An exposed strand edge is an awkward thing to bind: its backbone needs precisely placed hydrogen-bond partners, and the side chains around it need suitable company too. On this target, an Archease domain-containing protein from unclassified Chloroflexota, the edge lies beside a helix and loops where aromatic rings mingle with acidic groups. A binder has to cover the rings without stranding the charges away from water.

The target sequence: MTPDKPEGFVEIEHTADISLRIWATTLKDLFKLAVDGLNSIIEIDVDDTDPGNFQEFYIEDIDLESMLVSLLNECNFKIQDDNLCARITEIFIENEKISGRLFLKKIIGFRNEIKAVTYHNLKINHSNKGYSVVIVFDV

The starting design, a 72-residue minibinder: MITVKVKITNATFKGARPHREEGKIDVFIRYLLPDGRLGLRSARVEIEKDKKKYSAEFELENNDILVSVLIN

A model of the two together, with the target as the first chain:
């Protein structure tokens, strides 16, 4: 089922774990929405009084799916271990390499715990309408 | 060039892990580049029957600094 908007995310109907379907017209927006989707399913309360700060990042992996998993697991690590919520502000994707910038804000709390972002059935699909992916989380 | 070797000596997969790809271990490293960026790399290691020790290797530049390792 194709959503009405050119980009977005939605939690798909659950079986035993949590999954997100993410779609966007560009690969950059797919990655940005994947991070936003992770933060949404964790149900993070961001400290709006925190001015935040930036962290530049670099990913080197064998394919796009691996880089997406690496980035999402880093974002989950920041929530669990650092009490920081990440949002992508810049991202450049080329030849199995990603560079970019995260905006980090302190969190007041979060509701759900995720053990890992998995490779289960992970495939970034590309069509004339853009990109889509289903991400499965180990809870 | 430096080599980071991650050795896994007690890989057990007890309990329900319905969405982990069977027979694989995911290893993630977090490191700092000299310019201050956070570097991320991963590797997938095959689990073999009756094998207890596994490893993954990463090649970093001399001035990169390993920060942490995540095993999943």
């Amino acid at each position: 089922m194709t959503p009405d908007k050119p980009e977005g995310f939605v939690e798909i109907e659950h079986t035993a774990d949590i999954s997100l379907r993410i779609w966007a017209t560009t690969l950059k927006d797919l990655f940005k929405l994947a991070v936003d989707g992770l933060n949404s399913i964790i149900e993070i309360d961001v400290d709006d009084t925190d001015p935040g700060n930036f962290q530049e990042f670099y990913i080197e992996d064998i394919d796009l799916e691996s880089m997406l998993v690496s980035l999402l697991n880093e974002c989950n690590f920041k929530i669990q271990d650092d009490n920081l919520c990440a949002r992508i502000t810049e991202i450049f994707i080329e030849n199995e390499k990603i560079s970019g910038r995260l905006f980090l804000k302190k969190i007041i709390g979060f509701r759900n715990e995720i053990k890992a972002v998995t490779y289960h059935n992970l495939k970034i699909n590309h069509s004339n309408k853009g990109y889509s992916v289903v991400i499965v989380f180990d809870v | 060039m430096i080599t980071v070797k991650v050795k896994i000596t007690n890989a057990t997969f007890k309990g329900a892990r319905p969405h982990r790809e069977e027979g694989k271990i995911d290893v993630f490293i977090r490191y700092l580049l000299p310019d201050g960026r956070l570097g991320l790399r991963s590797a997938r290691v095959e689990i073999e029957k009756d094998k207890k020790k596994y490893s993954a290797e990463f090649e970093l530049e001399n001035n990169d600094i390993l920060v942490s390792v995540l095993i999943n």

All structures and binding changes here are computed, not measured. Each trial makes swaps in the baseline, meaning the best binder so far, and only an improvement is carried forward.

Trial 1. Does R30->H/R44->L reduce binding? On binder strand 3, R30 forms a salt bridge with target E74 and rests on F77, close to K78. On strand 4, R44 touches target Y119.

Prediction: Yes, it reduces it sharply. The variant cannot be placed reliably on the target. Neither replacement has arginine's reach or dependable charge, which may matter, but either swap could be responsible.

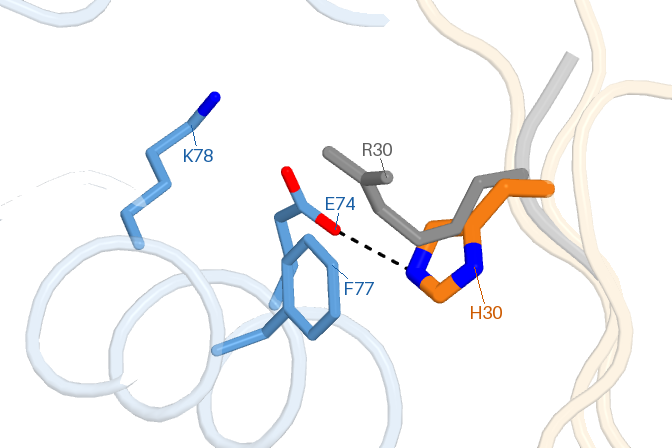
R30->H near target E74, F77 and K78, with the old side chain gray, the new one orange and target residues blue. Here and below, any dashes link polar atoms that lie close in one sampled model; the description keeps to bonds found in a majority of the models.

Trial 2. Does Y31->L/L33->V leave the target more firmly bound? Both sit on strand 3, where Y31 grazes target Y58 and L33 packs against it.

Prediction: No, far less firmly. No convincing bound arrangement emerges. Shrinking both side chains plausibly leaves the target's tyrosine poorly covered.

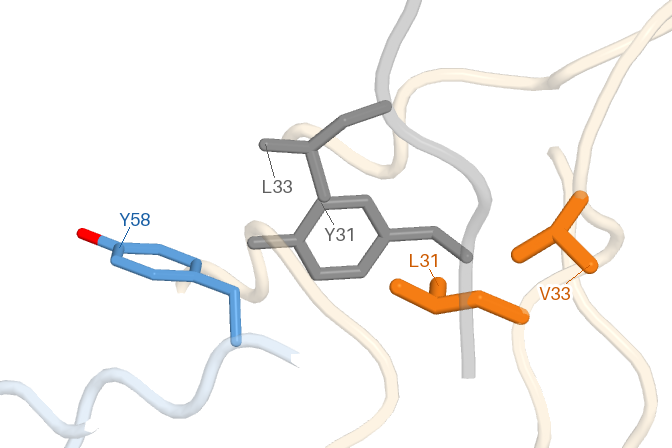
Y31->L/L33->V beside target Y58, with the variant laid onto the earlier pose.

Trial 3. Would an L40->A/S42->I variant lose its grip? On strand 4, L40 pairs its backbone with target Y58 and E60 and touches I59 and E74, while S42 hydrogen-bonds to target D61.

Prediction: Yes, its grip would loosen greatly, leaving its placement uncertain. Alanine gives up most of leucine's bulk and isoleucine has no hydroxyl, so both packing and polar bonding may suffer.

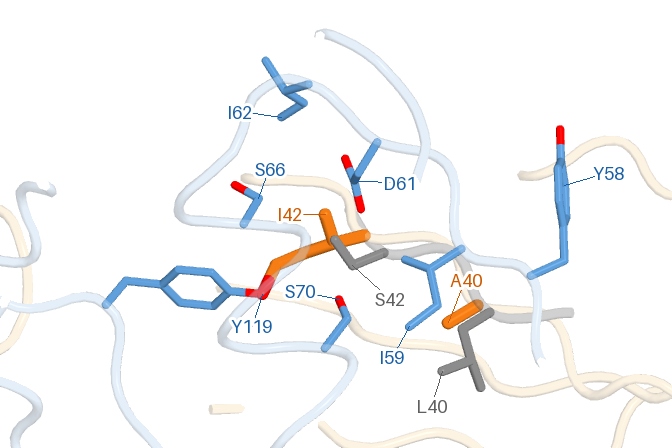
L40->A/S42->I among target residues including Y58, I59, D61 and S70.

Trial 4. Does R30->W/N72->D damage binding? Binder R30 engages target E74 and F77, while N72, at the binder's tail, brushes target N73 and A116.

Prediction: It does; binding suffers badly, and no dependable complex appears. Removing a positive charge while adding a negative one probably suits this acidic site poorly.

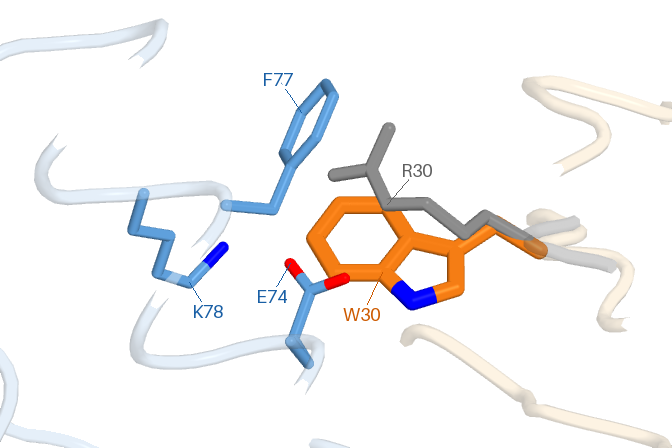
R30->W near target E74, F77 and K78, with the variant laid onto the earlier pose.

Trial 5. In the model, does H19->N/K24->E tighten or loosen the complex? H19, on strand 2, hydrogen-bonds to target D17 and H120 and touches V136. K24, on strand 3, has no lasting partner.

Prediction: Neither; it is about as tight as before. Neither new residue holds a contact, but binder R44 gains a salt bridge to target D63 and a hydrogen bond to S66, perhaps offsetting the histidine's loss.

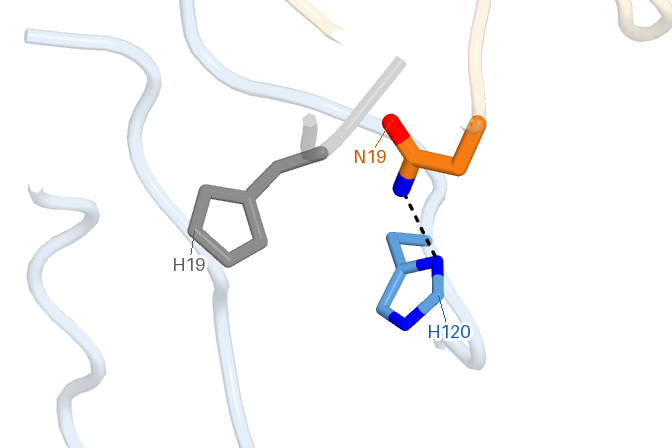
H19->N near target H120, with the old binder laid onto the new pose.

Trial 6. Does H19->N/E21->R reduce binding? The baseline's H19 bonds to target D17 and H120, and E21, further along strand 2, skims target Y119.

Prediction: No, it increases it, and this becomes the baseline. N19 finds no regular partner, but R21 forms a salt bridge with target D17, and binder P18 settles against target D17, T118 and H120. Since trial 5 shared H19->N without a gain, the charge reversal beside an acid is the likelier cause.

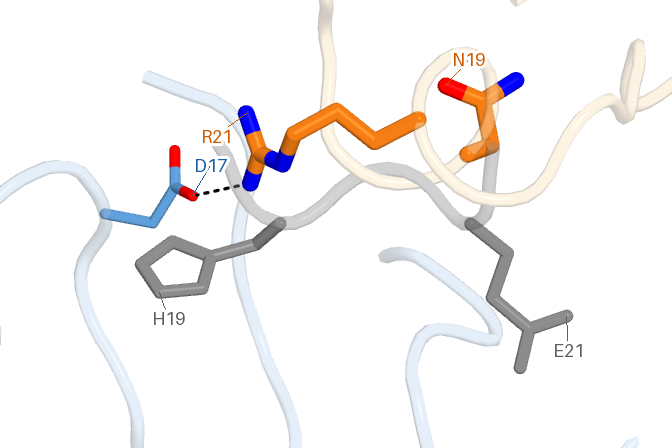
H19->N/E21->R near target D17, with the old binder laid onto the new pose.

Trial 7. Is the target held more firmly after D64->S/L70->Q? Both lie on strand 6, where D64 makes no sustained contact and L70 leans on target F77.

Prediction: Yes, more firmly, and both swaps are kept. Q70 hydrogen-bonds to target N73, S64 stays unengaged, and binder R37 leaves target F57. An amide may suit this partly polar helix face, though removing an acid could also help.

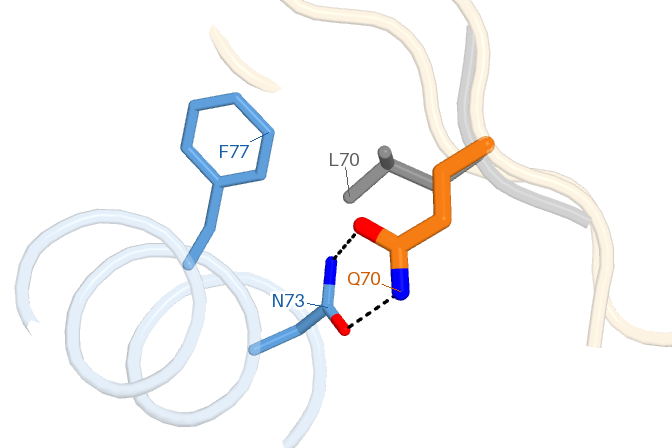
L70->Q beside target N73 and F77.

Trial 8. If Y31->F/L33->Q were made, would the binder lose grip? Y31 lies at the fringe of target Y58, with L33 pressed against that residue.

Prediction: Yes, its grip would loosen considerably. Q33 still meets target Y58, while F31 has no consistent contact. Polar glutamine may be a poorer neighbour for the ring, but these small contact changes hardly explain so large a drop.

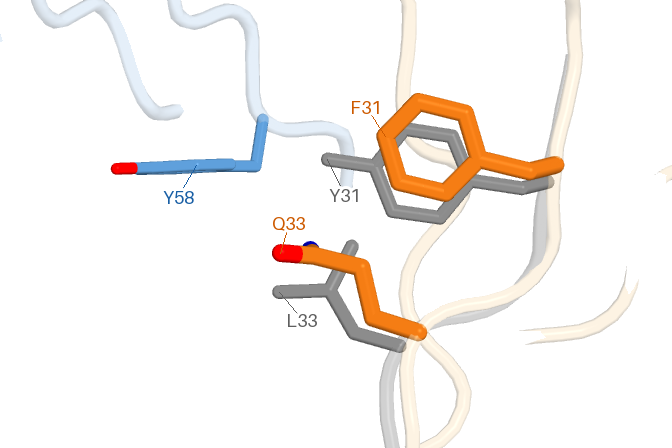
Y31->F/L33->Q around target Y58.

Trial 9. Is binding damaged by F28->T/R41->L? F28, on strand 3, covers V69, S70 and N73 of the target helix. R41, on strand 4, lies against target E60 and hydrogen-bonds to its backbone.

Prediction: It is, severely, and the binder has no trustworthy position. Threonine probably cannot fill the ring's space, and leucine's side chain cannot supply arginine's hydrogen bond.

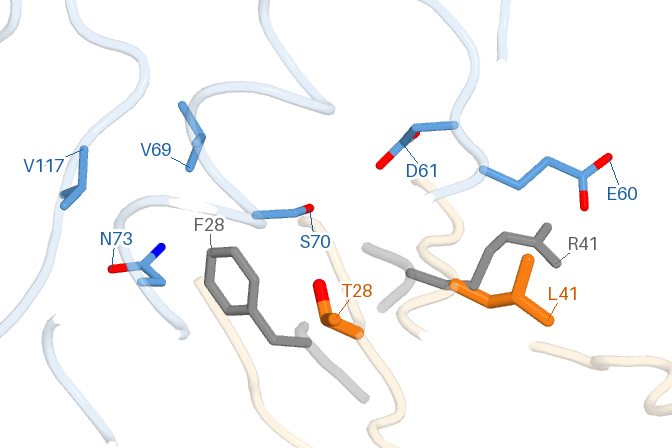
F28->T/R41->L with target residues including E60, V69, S70 and N73.

Trial 10. Does R17->F/F28->Y tighten or loosen the modelled complex? R17, on strand 2, forms a salt bridge with target D138, and F28 sits on the target helix.

Prediction: It loosens it. Y28 keeps the helix contacts, but F17 finds no stable partner, and binder P18 slips off target T118, H120 and D138. The lost charge is a reasonable suspect, although the added hydroxyl may also carry a cost.

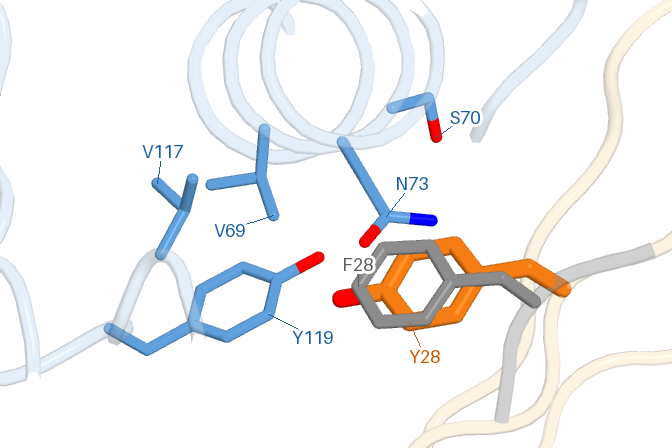
F28->Y beside target V69, S70, N73, V117 and Y119.

Trial 11. Does R21->E/Q70->L hold the target more firmly than the baseline does? It restores starting residues where R21 pairs with target D17 and Q70 bonds to target N73.

Prediction: No, less firmly. E21 only brushes target Y119 and H120, L70 has no persistent contact, and binder P18 again loses packing. This supports the gains from trials 6 and 7 without separating the two positions.

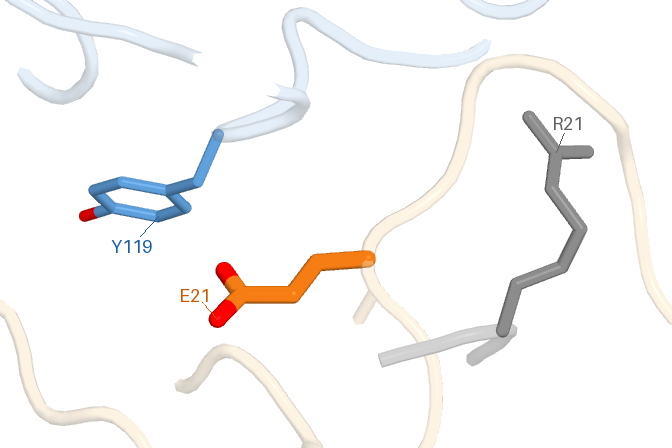
R21->E near target Y119, with the old binder laid onto the new pose.

Trial 12. Would E59->K/N72->Q cost the binder its grip? E59, on strand 5, has no regular target partner, and N72 now rests on target A116.

Prediction: No, its grip would tighten, giving a new baseline. Q72 hydrogen-bonds to target N73, although binder P18 leaves target T118, H120 and D138. The longer amide may reach better, and K59, despite lacking a steady contact, may make the overall charge more agreeable to an acidic surface.

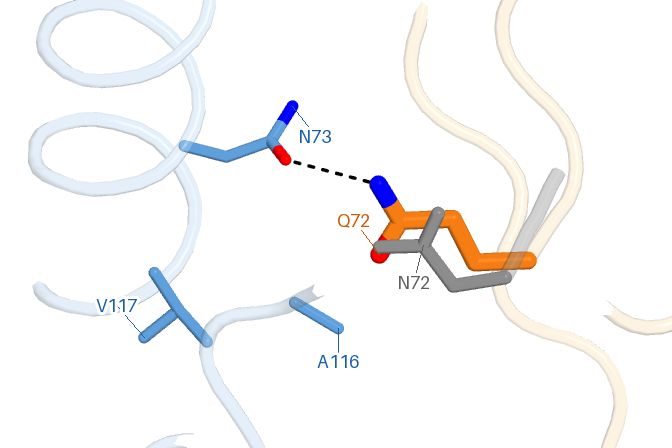
N72->Q near target N73, A116 and V117.

Trial 13. Does G39->A/S68->Y harm binding? G39, on strand 4, just reaches target Y58, while S68, on strand 6, is unengaged.

Prediction: It does; binding suffers heavily. A39 meets target Y58, Y68 meets target F77 and binder L40 reaches target S70, while binder R37 loses Y58. The added contacts do not explain the drop, though replacing glycine might strain the paired strand.

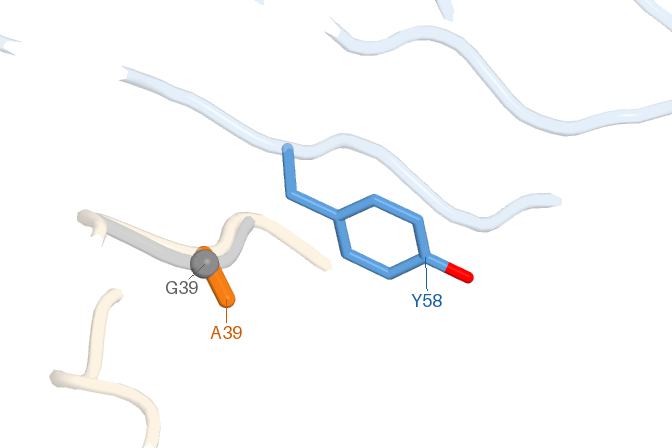
G39->A beside target Y58.

Trial 14. Is the computed complex tighter or looser with T12->E/D26->A? T12, on strand 2, has no lasting contact, and D26, on strand 3, lies against target Y119.

Prediction: Neither; it is essentially unchanged, so the baseline stays. E12 remains unengaged and A26 scarcely reaches target Y119. Binder N19 and F28 now touch that tyrosine, possibly compensating.

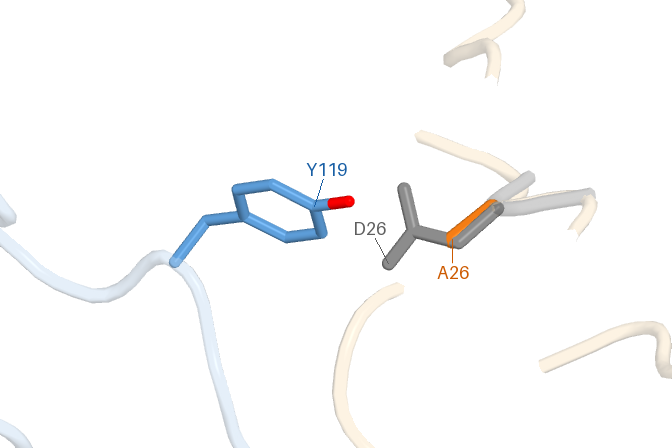
D26->A beside target Y119.

Trial 15. Does E22->D/Q70->S reduce binding? E22, in a binder loop, skims target Y119, H120 and N121. Q70 bonds to target N73 and now also rests on F77.

Prediction: Yes, it reduces it greatly. Neither replacement maintains a target contact. Both remain polar but are shorter, which suggests a problem of reach.

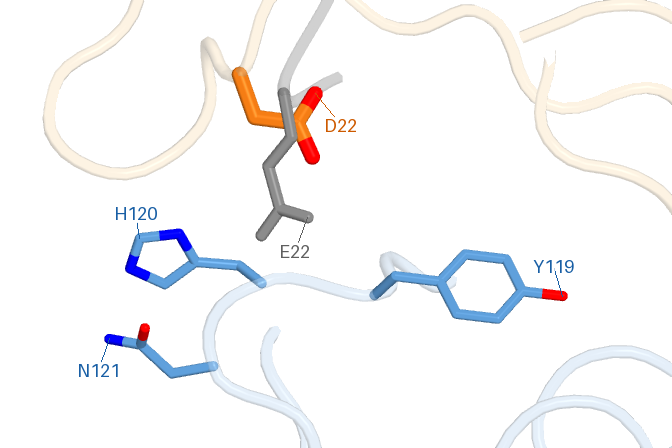
E22->D near target Y119, H120 and N121.

Trial 16. Does R20->A/Q70->I give a firmer hold? R20, on strand 2, forms a salt bridge with target D17 and touches T118 and H120, while Q70 spans target N73 and F77.

Prediction: No, a weaker one. A20 only grazes target H120, I70 keeps target F77 without the N73 bond, and binder S42 loses a hydrogen bond to target S70. The combined polar losses may be responsible, but none can be singled out.

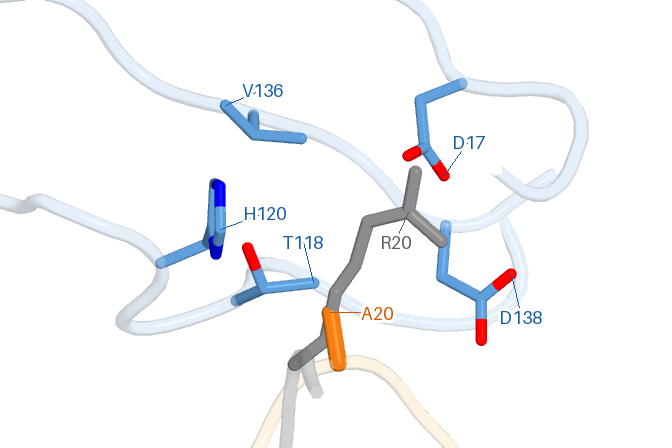
R20->A among target D17, T118, H120, V136 and D138.

Trial 17. Would an R20->K/Y31->W variant lose grip? R20 engages target D17, T118 and H120, and Y31 makes only glancing contact with target Y58.

Prediction: No, its grip would tighten, and both swaps join the baseline. W31 packs against target Y58 and hydrogen-bonds to it, while K20 has no steady partner. The binder shifts, bringing its R17 to target F77 and D81 and its N19 to target A116, while its F28, R30 and R41 shed some packing. Tryptophan's broad ring and NH donor plausibly help, though releasing R20 may enable the shift.

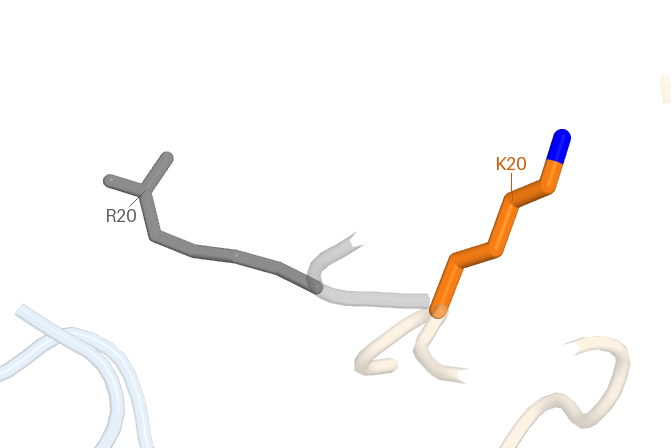
R20->K, with the old binder laid onto the new pose and no target residue near enough to draw.

Trial 18. Does D26->T/L38->R damage binding? D26 touches target Y119. L38, on strand 4, nestles against target Q55, F57 and E74 and pairs its backbone with E56 and Y58.

Prediction: It does, by a wide margin. R38 keeps the backbone bonds and forms a salt bridge with target E74, but loses F57 and approaches positive K78. T26 hardly meets target Y119, and the binder shifts, undoing the new R17 and N19 contacts. Since position 26 tolerated alanine, a charge in leucine's niche is the likelier problem.

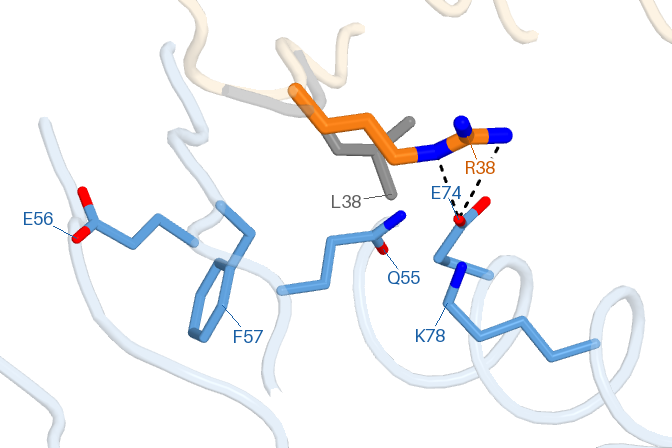
L38->R among target Q55, E56, F57, E74 and K78.

Trial 19. In the model, does W31->Y/S42->T tighten or loosen the complex? W31 packs against and bonds to target Y58, while S42 hydrogen-bonds with target D61, S70 and Y119.

Prediction: It loosens it greatly. Y31 merely brushes target Y58, and T42 bonds to target D61 and S70 but not Y119. The binder again shifts and gives up the recent R17 and N19 contacts. This fits a role for tryptophan in holding the pose, though threonine's extra methyl could also interfere.

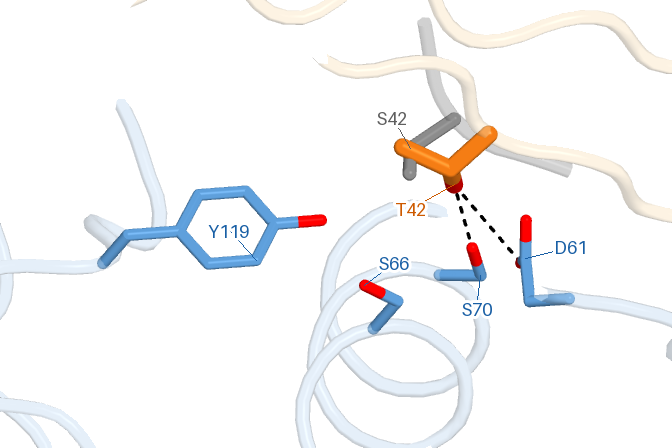
S42->T among target D61, S66, S70 and Y119.

The best design comes from trial 17 and is predicted to bind far better than the start, with a confidently modelled interface. It carries H19->N/R20->K/E21->R/Y31->W/E59->K/D64->S/L70->Q/N72->Q.

Its sequence: MITVKVKITNATFKGARPNKREGKIDVFIRWLLPDGRLGLRSARVEIEKDKKKYSAEFKLENNSILVSVQIQ

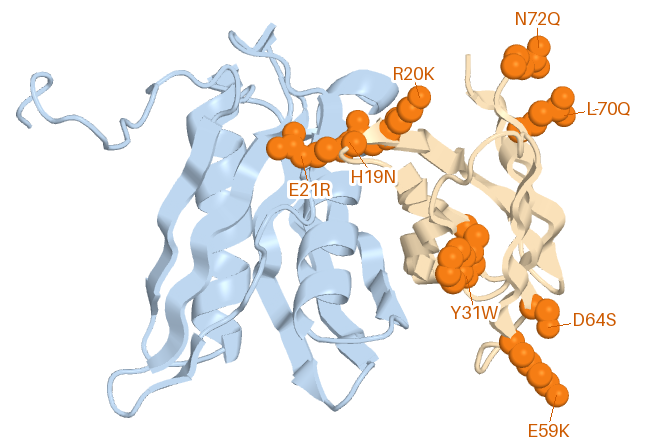
The whole final complex, with the target pale blue, the binder pale orange and side chains that differ from the start as orange spheres.

The predictions favor a binder whose strand 4 pairs with the backbone of target E56, Y58 and E60, using leucines at 38 and 40 for packing, glycine between them and a small hydroxyl at 42 for target D61. On strand 3, they favor W31 and L33 around target Y58, F28 against the target helix, and a long, positive R30 reaching target E74, F77 and D82.

Around that core, the model favors arginines facing acids: binder R17 with target D81, R21 with target D17 and D138, and R41 with target D61. Glutamines at binder 70 and 72 accompany predicted gains, although their bonds to target N73 do not persist in the final pose. Because swaps come in pairs, individual preferences remain inferences. Taken together, the predictions argue against shrinking the core's hydrophobic side chains, adding bulk at 39 or 42, putting a positive charge at 38, or giving up the arginines at 17, 21 and 30.